# Minibinder design against a Wenzhouxiangella MOSC domain-containing protein

The target is a MOSC domain-containing protein from Wenzhouxiangella sp., possibly a single domain of it. The binder is an 85-residue minibinder.

Target sequence: MLKYVSLLETRAGGGSRQTGARLKDDGTILIEGHDLGPGVDVFLGAGMTEYEWALSIKPPGVRALKMALACDDDVLAALGQRFSGDASADLQPFLDSNDVPYEFWSRLGE

Starting binder: QRYRREYRLRDGRLELLATPEEVPDEDARKLRRFLRRAEAFRQGRPPPDATPPDVTIDGLVLEEVPQRRRASGSSDVVFYFREPR

Modelled complex:
Amino acid sequence: MLKYVSLLETRAGGGSRQTGARLKDDGTILIEGHDLGPGVDVFLGAGMTEYEWALSIKPPGVRALKMALACDDDVLAALGQRFSGDASADLQPFLDSNDVPYEFWSRLGE
Amino acid sequence: QRYRREYRLRDGRLELLATPEEVPDEDARKLRRFLRRAEAFRQGRPPPDATPPDVTIDGLVLEEVPQRRRASGSSDVVFYFREPR
């Protein structure tokens, strides 16, 4: 069973974007994104060159996620198959559409 | 020391929660525009407005935004600010 899957890794314009999912020891899935570079400032402003965010799906939510994916086994592998590359942007809307509970946070850095 | 403002996001509006002070409409609008813009950024979509909002409020710089979705479809959103370096 996978403990980590990379969903997106790009580098362009002097910056980078990375998205991945990991399975914590308590059964929580963290889906994390991290953007670095001048593109953050151009888009979000205020001299910020780092943007970081995470979705936290606790074990009851993981059960709901598995049902929504029709997955009875390796949930991270299923996420990688369905939500990699450009499709990684569809993951949060998918959670919303299927009423999968999660907490979200984000952070800005200079 | 961290400074915070806590809101309810409902029907596309931020409504201030549990604070002793009235929040000007301008601050809530700027923070709401930031949330929409950050969402577009994550999704690789064009920016919703011509310029990013200035989310420096009372000289404090936006640092962290935890958000929790409620059963009703609304969300609790907390904005944490820090003093400039």

The target's site includes a helical stretch around Phe43 and Leu44, a strand from Tyr102 to Leu108, and nearby residues such as Arg17, Asp35 and Tyr51. Every structure and binding outcome here is computed rather than measured.

Each candidate is built on and compared with the baseline, the best design so far. Substitutions are always in the binder, and the residues they contact are the target's.

## 1. Leu62Ala

Leu62, in the binder's third strand, packs against target Leu108. Leu62Ala likely disfavors complex formation by a wide margin. Alanine keeps no stable contact, and although binder Pro66 and Arg69 gain packing elsewhere, the lost hydrophobic bulk probably matters more.

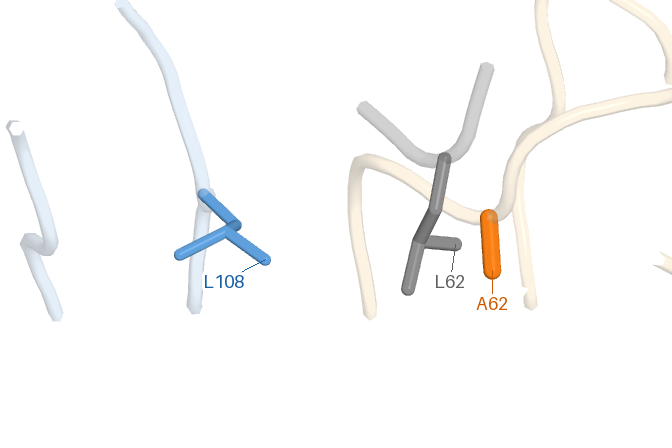
Leu62Ala beside target Leu108, with the old side chain gray, the new one orange and target residues blue. Each close-up shows one of several predicted models, with close polar atoms joined by dashes; some don't hold up in repeat predictions, and the text doesn't count them.

## 2. Arg37Met

Arg37, in the binder's helix, packs on target Phe43 and hydrogen-bonds to its backbone. In comparison to the baseline, the binder carrying Arg37Met shows a large predicted loss of affinity. No reliable pose emerges, perhaps because methionine cannot donate that hydrogen bond.

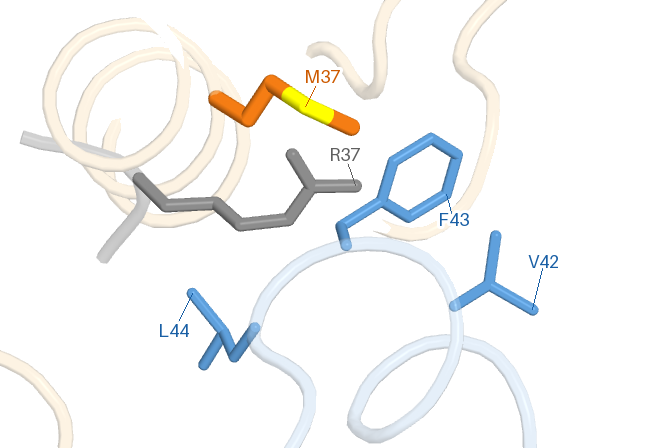
Arg37Met with target Val42, Phe43 and Leu44.

## 3. Gln43Ile/Val65Met/Arg69Asn/Arg85Lys

Binder Val65 pairs backbone to backbone with target Ser106. Gln43 grazes Ala89 and Pro93, Arg69 grazes Asp96, Asp99 and Tyr102, and Arg85 grazes Glu110. In this variant, the binder's predicted hold on the target is much weaker. Its placement is uncertain, and no single substitution can be blamed.

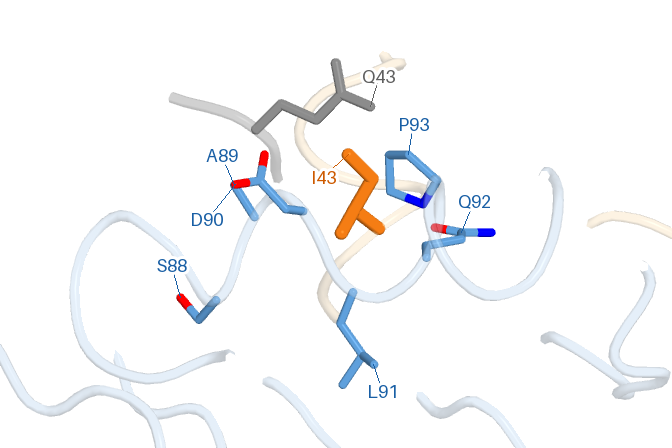
Gln43Ile overlaid on the baseline pose, near target Ala89, Gln92 and Pro93.

## 4. Phe41Asn/Leu62Tyr/Glu64His/Pro66Phe

The helix residue Phe41 packs among target Asp35, Val40, Phe43, Leu44 and Tyr51, and its backbone hydrogen-bonds to Arg17. Leu62 packs on Leu108, while Glu64 and Pro66 brush the target strand. Together, the substitutions likely disfavor complex formation strongly.

Asn41 hydrogen-bonds to Arg17 and Asp35 but packs only on Phe43. Tyr62 adds a hydrogen bond to Ser106, His64 packs on Trp105 and Arg107, and Phe66 on Glu103. These additions may fail to repay the loss of a ring from a largely hydrophobic pocket.

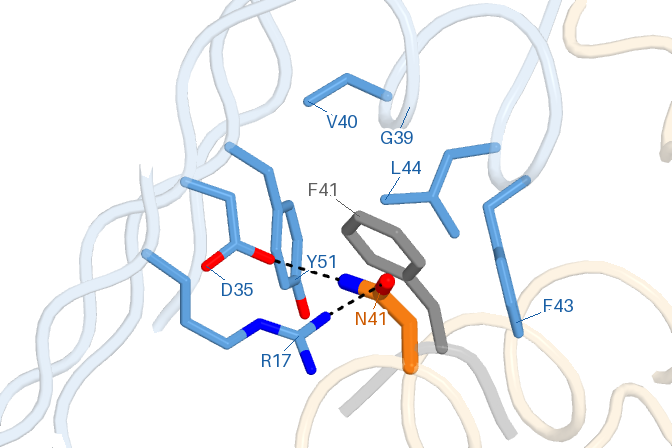
Phe41Asn among target Arg17, Asp35, Val40, Phe43, Leu44 and Tyr51.

## 5. Arg82Glu

Arg82, in the binder's fourth strand, forms a salt bridge with target Glu110. Against the baseline, Arg82Glu shows a large drop in computed affinity. No dependable pose is found, plausibly because attraction gives way to repulsion between two acids.

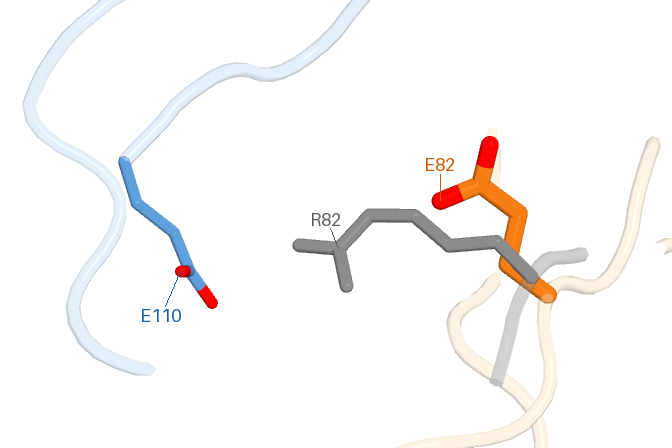
Arg82Glu overlaid on the baseline pose, beside target Glu110.

## 6. Arg37Glu/Ala40Leu/Phe41Asp/Val65Asn

Binder Arg37, Ala40 and Phe41 all pack on target Phe43, and Val65 pairs with Ser106. In this variant, the modelled hold is far weaker. The binder has no credible placement. Putting two acids against a hydrophobic patch, one near target Asp35, is a plausible but unisolated cause.

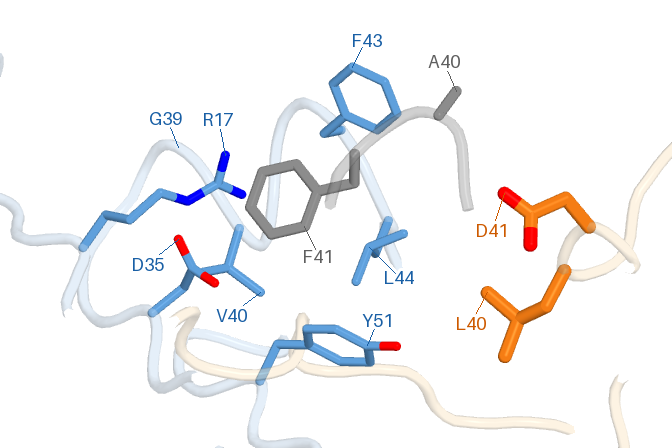
Phe41Asp and Ala40Leu overlaid on the baseline pose, near target Asp35, Phe43 and Tyr51.

## 7. Ala40Tyr/Gly44Tyr/Glu63Tyr/Arg68Gln

Ala40 packs on target Phe43, and Glu63 pairs with the Leu108 backbone. The loop residue Gly44 skims Arg17, and Arg68 skims Glu103. This set likely disfavors complex formation heavily. The pose is unresolved, and rings replacing alanine and glycine may crowd the interface.

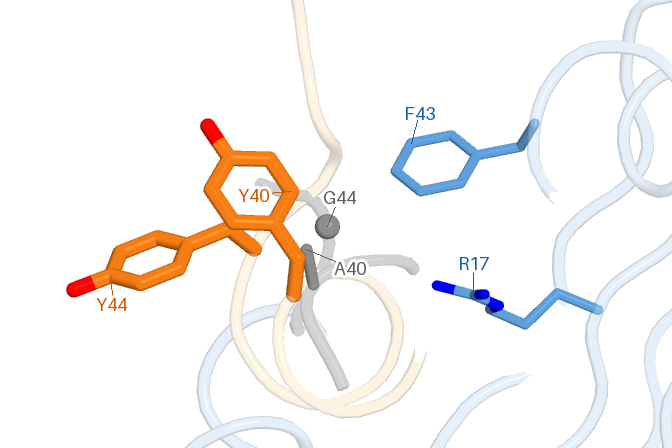
Gly44Tyr and Ala40Tyr overlaid on the baseline pose, with target Arg17 and Phe43.

## 8. Phe41Ile

Binder Phe41 occupies the pocket lined by target Val40, Phe43, Leu44 and Tyr51. Compared with the baseline, the binder carrying Phe41Ile shows a steep predicted loss of affinity. No trustworthy pose results. Isoleucine is hydrophobic too, so the pocket probably needs the reach and flat shape of a ring.

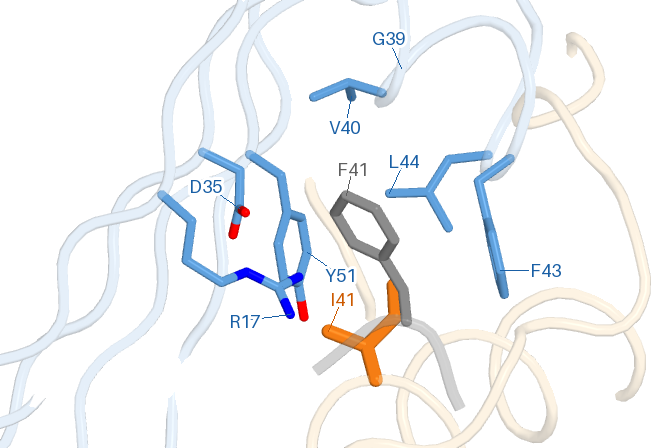
Phe41Ile overlaid on the baseline pose, among target Val40, Phe43, Leu44 and Tyr51.

## 9. Arg45Gln/Glu63Leu/Glu64Ser/Arg85Tyr

Glu63 pairs with the backbone of target Leu108. Arg45 lightly touches Phe43, as Glu64 does Trp105 to Arg107 and Arg85 does Glu110. In this variant, the expected hold is much weaker.

Position 63 loses its backbone bond and binder Leu62 comes off Leu108, although Arg69 gains a hydrogen bond to Tyr102. One end of the strand pairing seems to loosen.

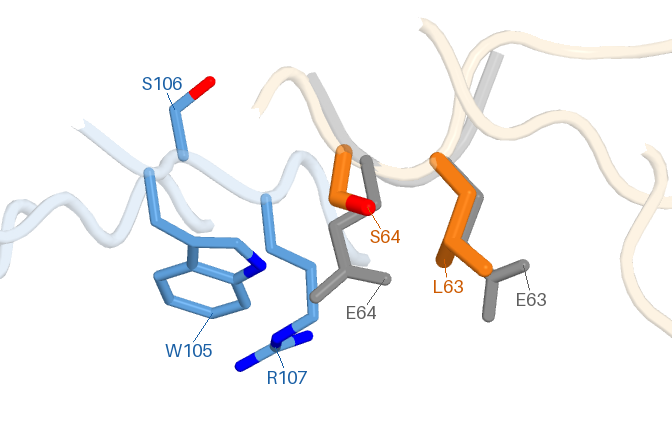
Glu63Leu and Glu64Ser along target Trp105, Ser106 and Arg107.

## 10. Phe34Tyr/Arg37His/Arg45Met/Pro66Arg

The helix residue Phe34 packs on target Leu108, and Arg37 bonds to the Phe43 backbone. Arg45 brushes Phe43, and Pro66 brushes Phe104 and Trp105. The combination likely favors complex formation, and all four substitutions enter the baseline.

Tyr34 stays on Leu108, while His37 and Met45 make only light contact. Arg66 packs on Trp105, binder Glu64 hydrogen-bonds to Trp105, and Arg69 packs on Asp96. Binder Pro53 takes over from Pro52 on Leu44, and Leu62 loses its packing. Removing a proline may make the strand more regular, but no substitution can be credited alone.

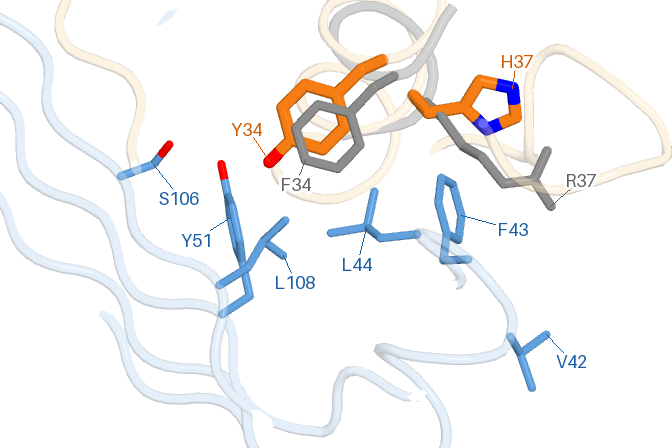
Phe34Tyr and Arg37His with target Phe43, Leu44 and Leu108.

## 11. Gln67Glu

Gln67, in the third strand, packs on target Phe104 and pairs with its backbone. Relative to the baseline, Gln67Glu shows essentially no change in predicted affinity and is not kept. Both contacts persist, as suits a side chain of similar shape.

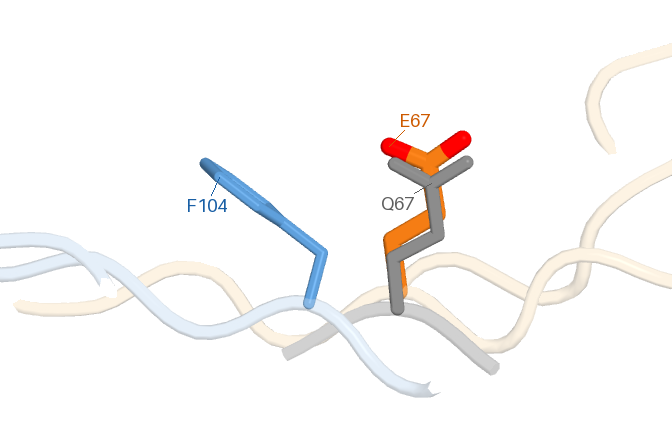
Gln67Glu beside target Phe104.

## 12. Arg70Gln

Arg70, late in the same strand, only grazes target Pro101. In the Arg70Gln variant, the computed hold is about the same, and the baseline stands. Glutamine makes no lasting contact, suggesting that this side chain contributes little.

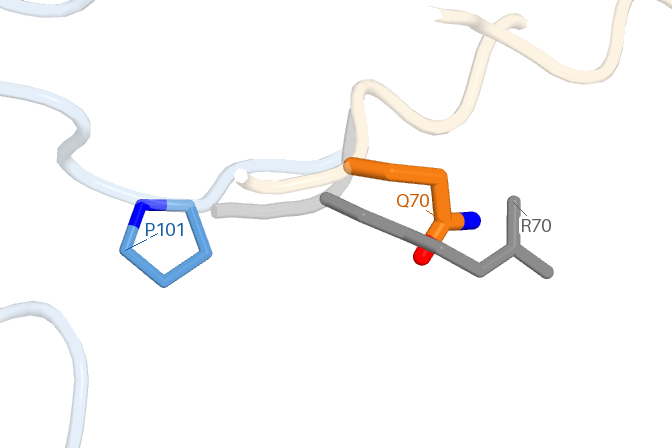
Arg70Gln near target Pro101.

## 13. Glu63Asp

Binder Glu63 pairs backbone to backbone with target Leu108. Glu63Asp likely favors complex formation and joins the baseline.

The backbone bond remains, while binder Leu62 returns to Leu108, Glu64 packs on Arg107 and Ala71 reaches Pro101. The shorter acid may let the strand seat better, though its own contacts do not explain the gain.

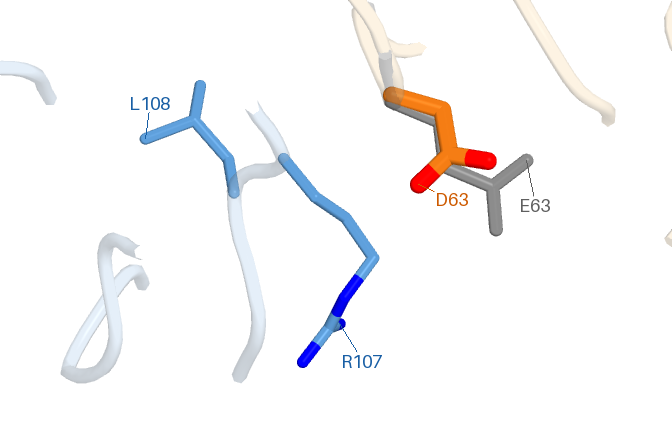
Glu63Asp with target Arg107 and Leu108.

## 14. Met45Leu

Met45, in a binder loop, just brushes target Phe43. In comparison to the baseline, the binder carrying Met45Leu shows a predicted loss of affinity. Leucine makes the same faint contact, leaving the loss unexplained.

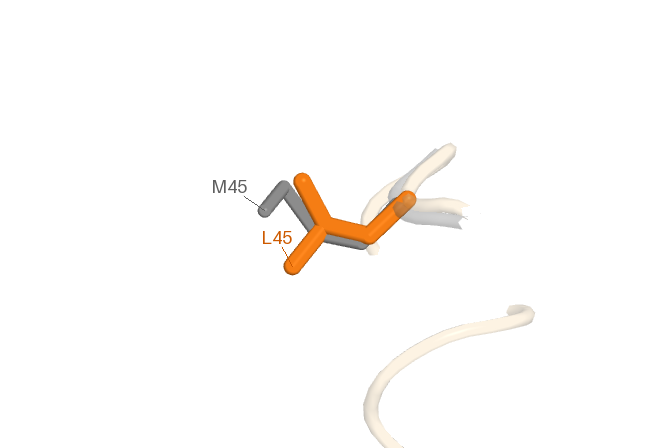
Met45Leu, with no target residue close enough to be drawn.

## 15. Ala40Leu

The helix residue Ala40 packs on target Phe43. In the Ala40Leu variant, the modelled hold is weaker. Leucine still packs there, and binder Arg85 gains a salt bridge with Glu110, so the contacts offer no clear cause. Limited room would fit this result and the earlier leucine and tyrosine variants.

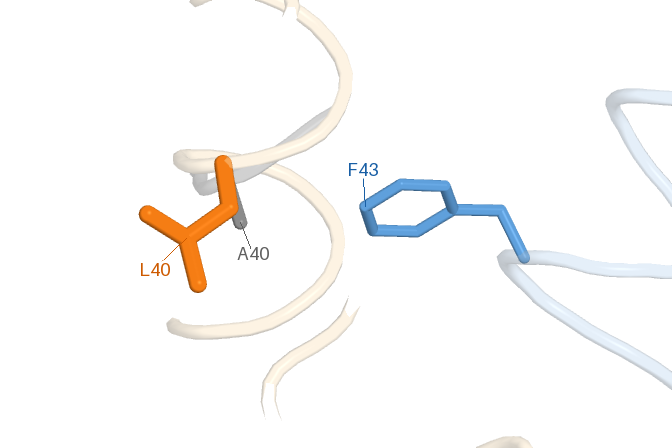
Ala40Leu against target Phe43.

## 16. Val55Thr

Val55, in a binder loop, packs on target Leu108. Val55Thr likely leaves complex formation about unaffected and is not adopted. Threonine only skims Leu44 and Ala46, so valine's packing appears dispensable.

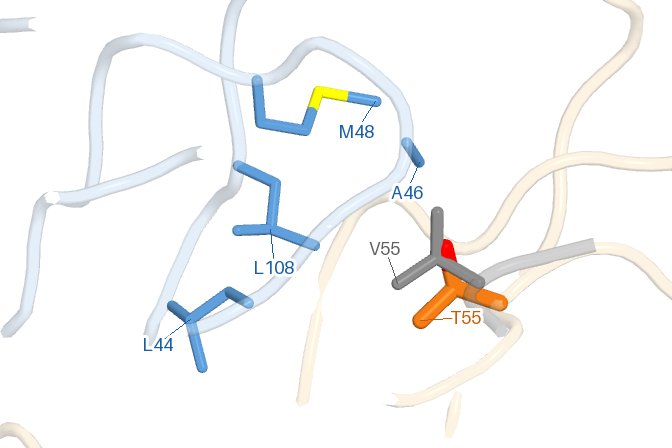
Val55Thr near target Leu44, Ala46, Met48 and Leu108.

## 17. Val55Ile

The same Val55, resting on target Leu108, becomes isoleucine. Against the baseline, Val55Ile shows no appreciable change in expected affinity, so valine stays. Isoleucine packs on Ala46 and Met48 instead, apparently an even trade.

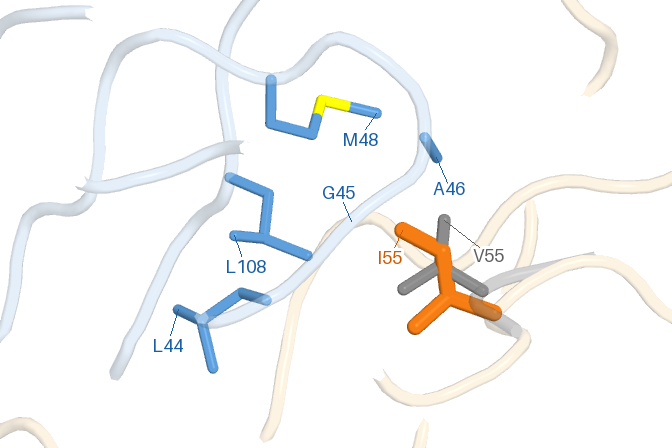
Val55Ile near target Ala46, Met48 and Leu108.

## 18. Pro52Arg

The loop residue Pro52 packs on target Gly45. In the Pro52Arg variant, the predicted hold is weaker.

Arginine forms a salt bridge with target Asp41 and hydrogen-bonds to its backbone. However, binder Arg69 loses its pairing and packing with Tyr102, and Ala71 leaves Pro101. The new bridge may not offset those losses or the loss of proline's rigidity.

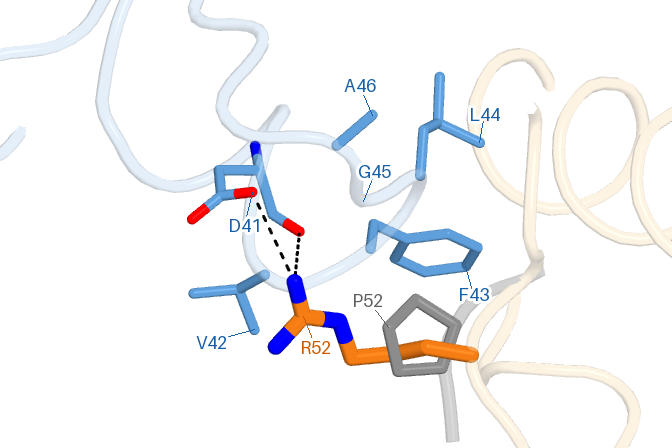
Pro52Arg with target Asp41, Leu44 and Gly45.

## 19. Arg10Ser/Arg32Val/Phe41Tyr/Arg66Thr

Binder Arg10 and Arg32 make no stable target contact, Phe41 fills its pocket, and Arg66 packs on target Trp105. This set likely disfavors complex formation.

Tyr41 keeps the pocket contacts and adds a hydrogen bond to Asp35, while Thr66 packs on Arg107. The pose shifts: binder Tyr34 and Ala38 gain contacts with Leu44, but Arg42 loses its hydrogen bond to Tyr51 and Leu62 moves from Leu108 to Met48. The shift may explain the loss, though it cannot be pinned on one substitution.

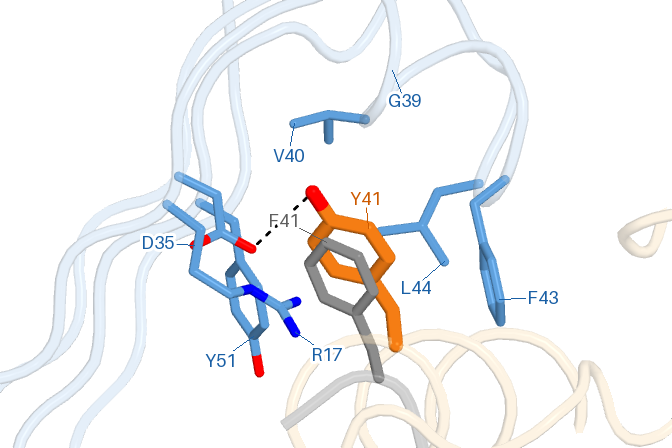
Phe41Tyr among target Arg17, Asp35, Phe43 and Tyr51.

## The resulting design

Candidate 13 is the best overall, carrying Phe34Tyr/Arg37His/Arg45Met/Glu63Asp/Pro66Arg. It is predicted to bind far better than the starting design, with a confidently modelled interface.

Final binder: QRYRREYRLRDGRLELLATPEEVPDEDARKLRRYLRHAEAFRQGMPPPDATPPDVTIDGLVLDEVRQRRRASGSSDVVFYFREPR

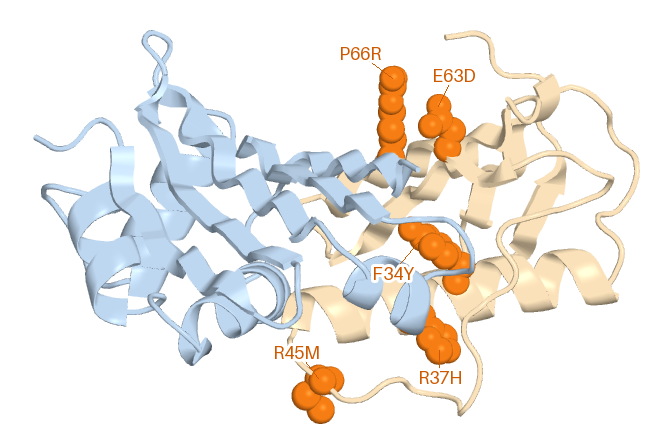
The final complex, with the target pale blue, the binder pale orange and side chains that differ from the start as orange spheres.

## What the target wants

The predictions favor a helix anchored around target Phe43. Phenylalanine is preferred at binder position 41, with alanine at 40 and a hydrogen-bond donor at 37, where histidine reaches the Phe43 backbone in the final model. Binder Arg42, never varied, bonds to Tyr51 and Gln92.

They also favor a strand whose positions 63, 65, 67 and 69 pair with the backbones of target Leu108, Ser106, Phe104 and Tyr102. Aspartate suits 63, and leucine at 62 covers Leu108 alongside Tyr34. Binder Glu64 and Arg66 lie on Trp105, while Arg69 forms salt bridges with Asp96 and Asp99. Positions 55, 67 and 70 tolerate the modest changes tried.

The models argue against losing the ring at 41, enlarging 40, shrinking 62, placing an acid at 82, or introducing Arg37Met, Met45Leu or Pro52Arg. They favor preserving the pocket packing and strand pairing over adding polar contacts at their expense.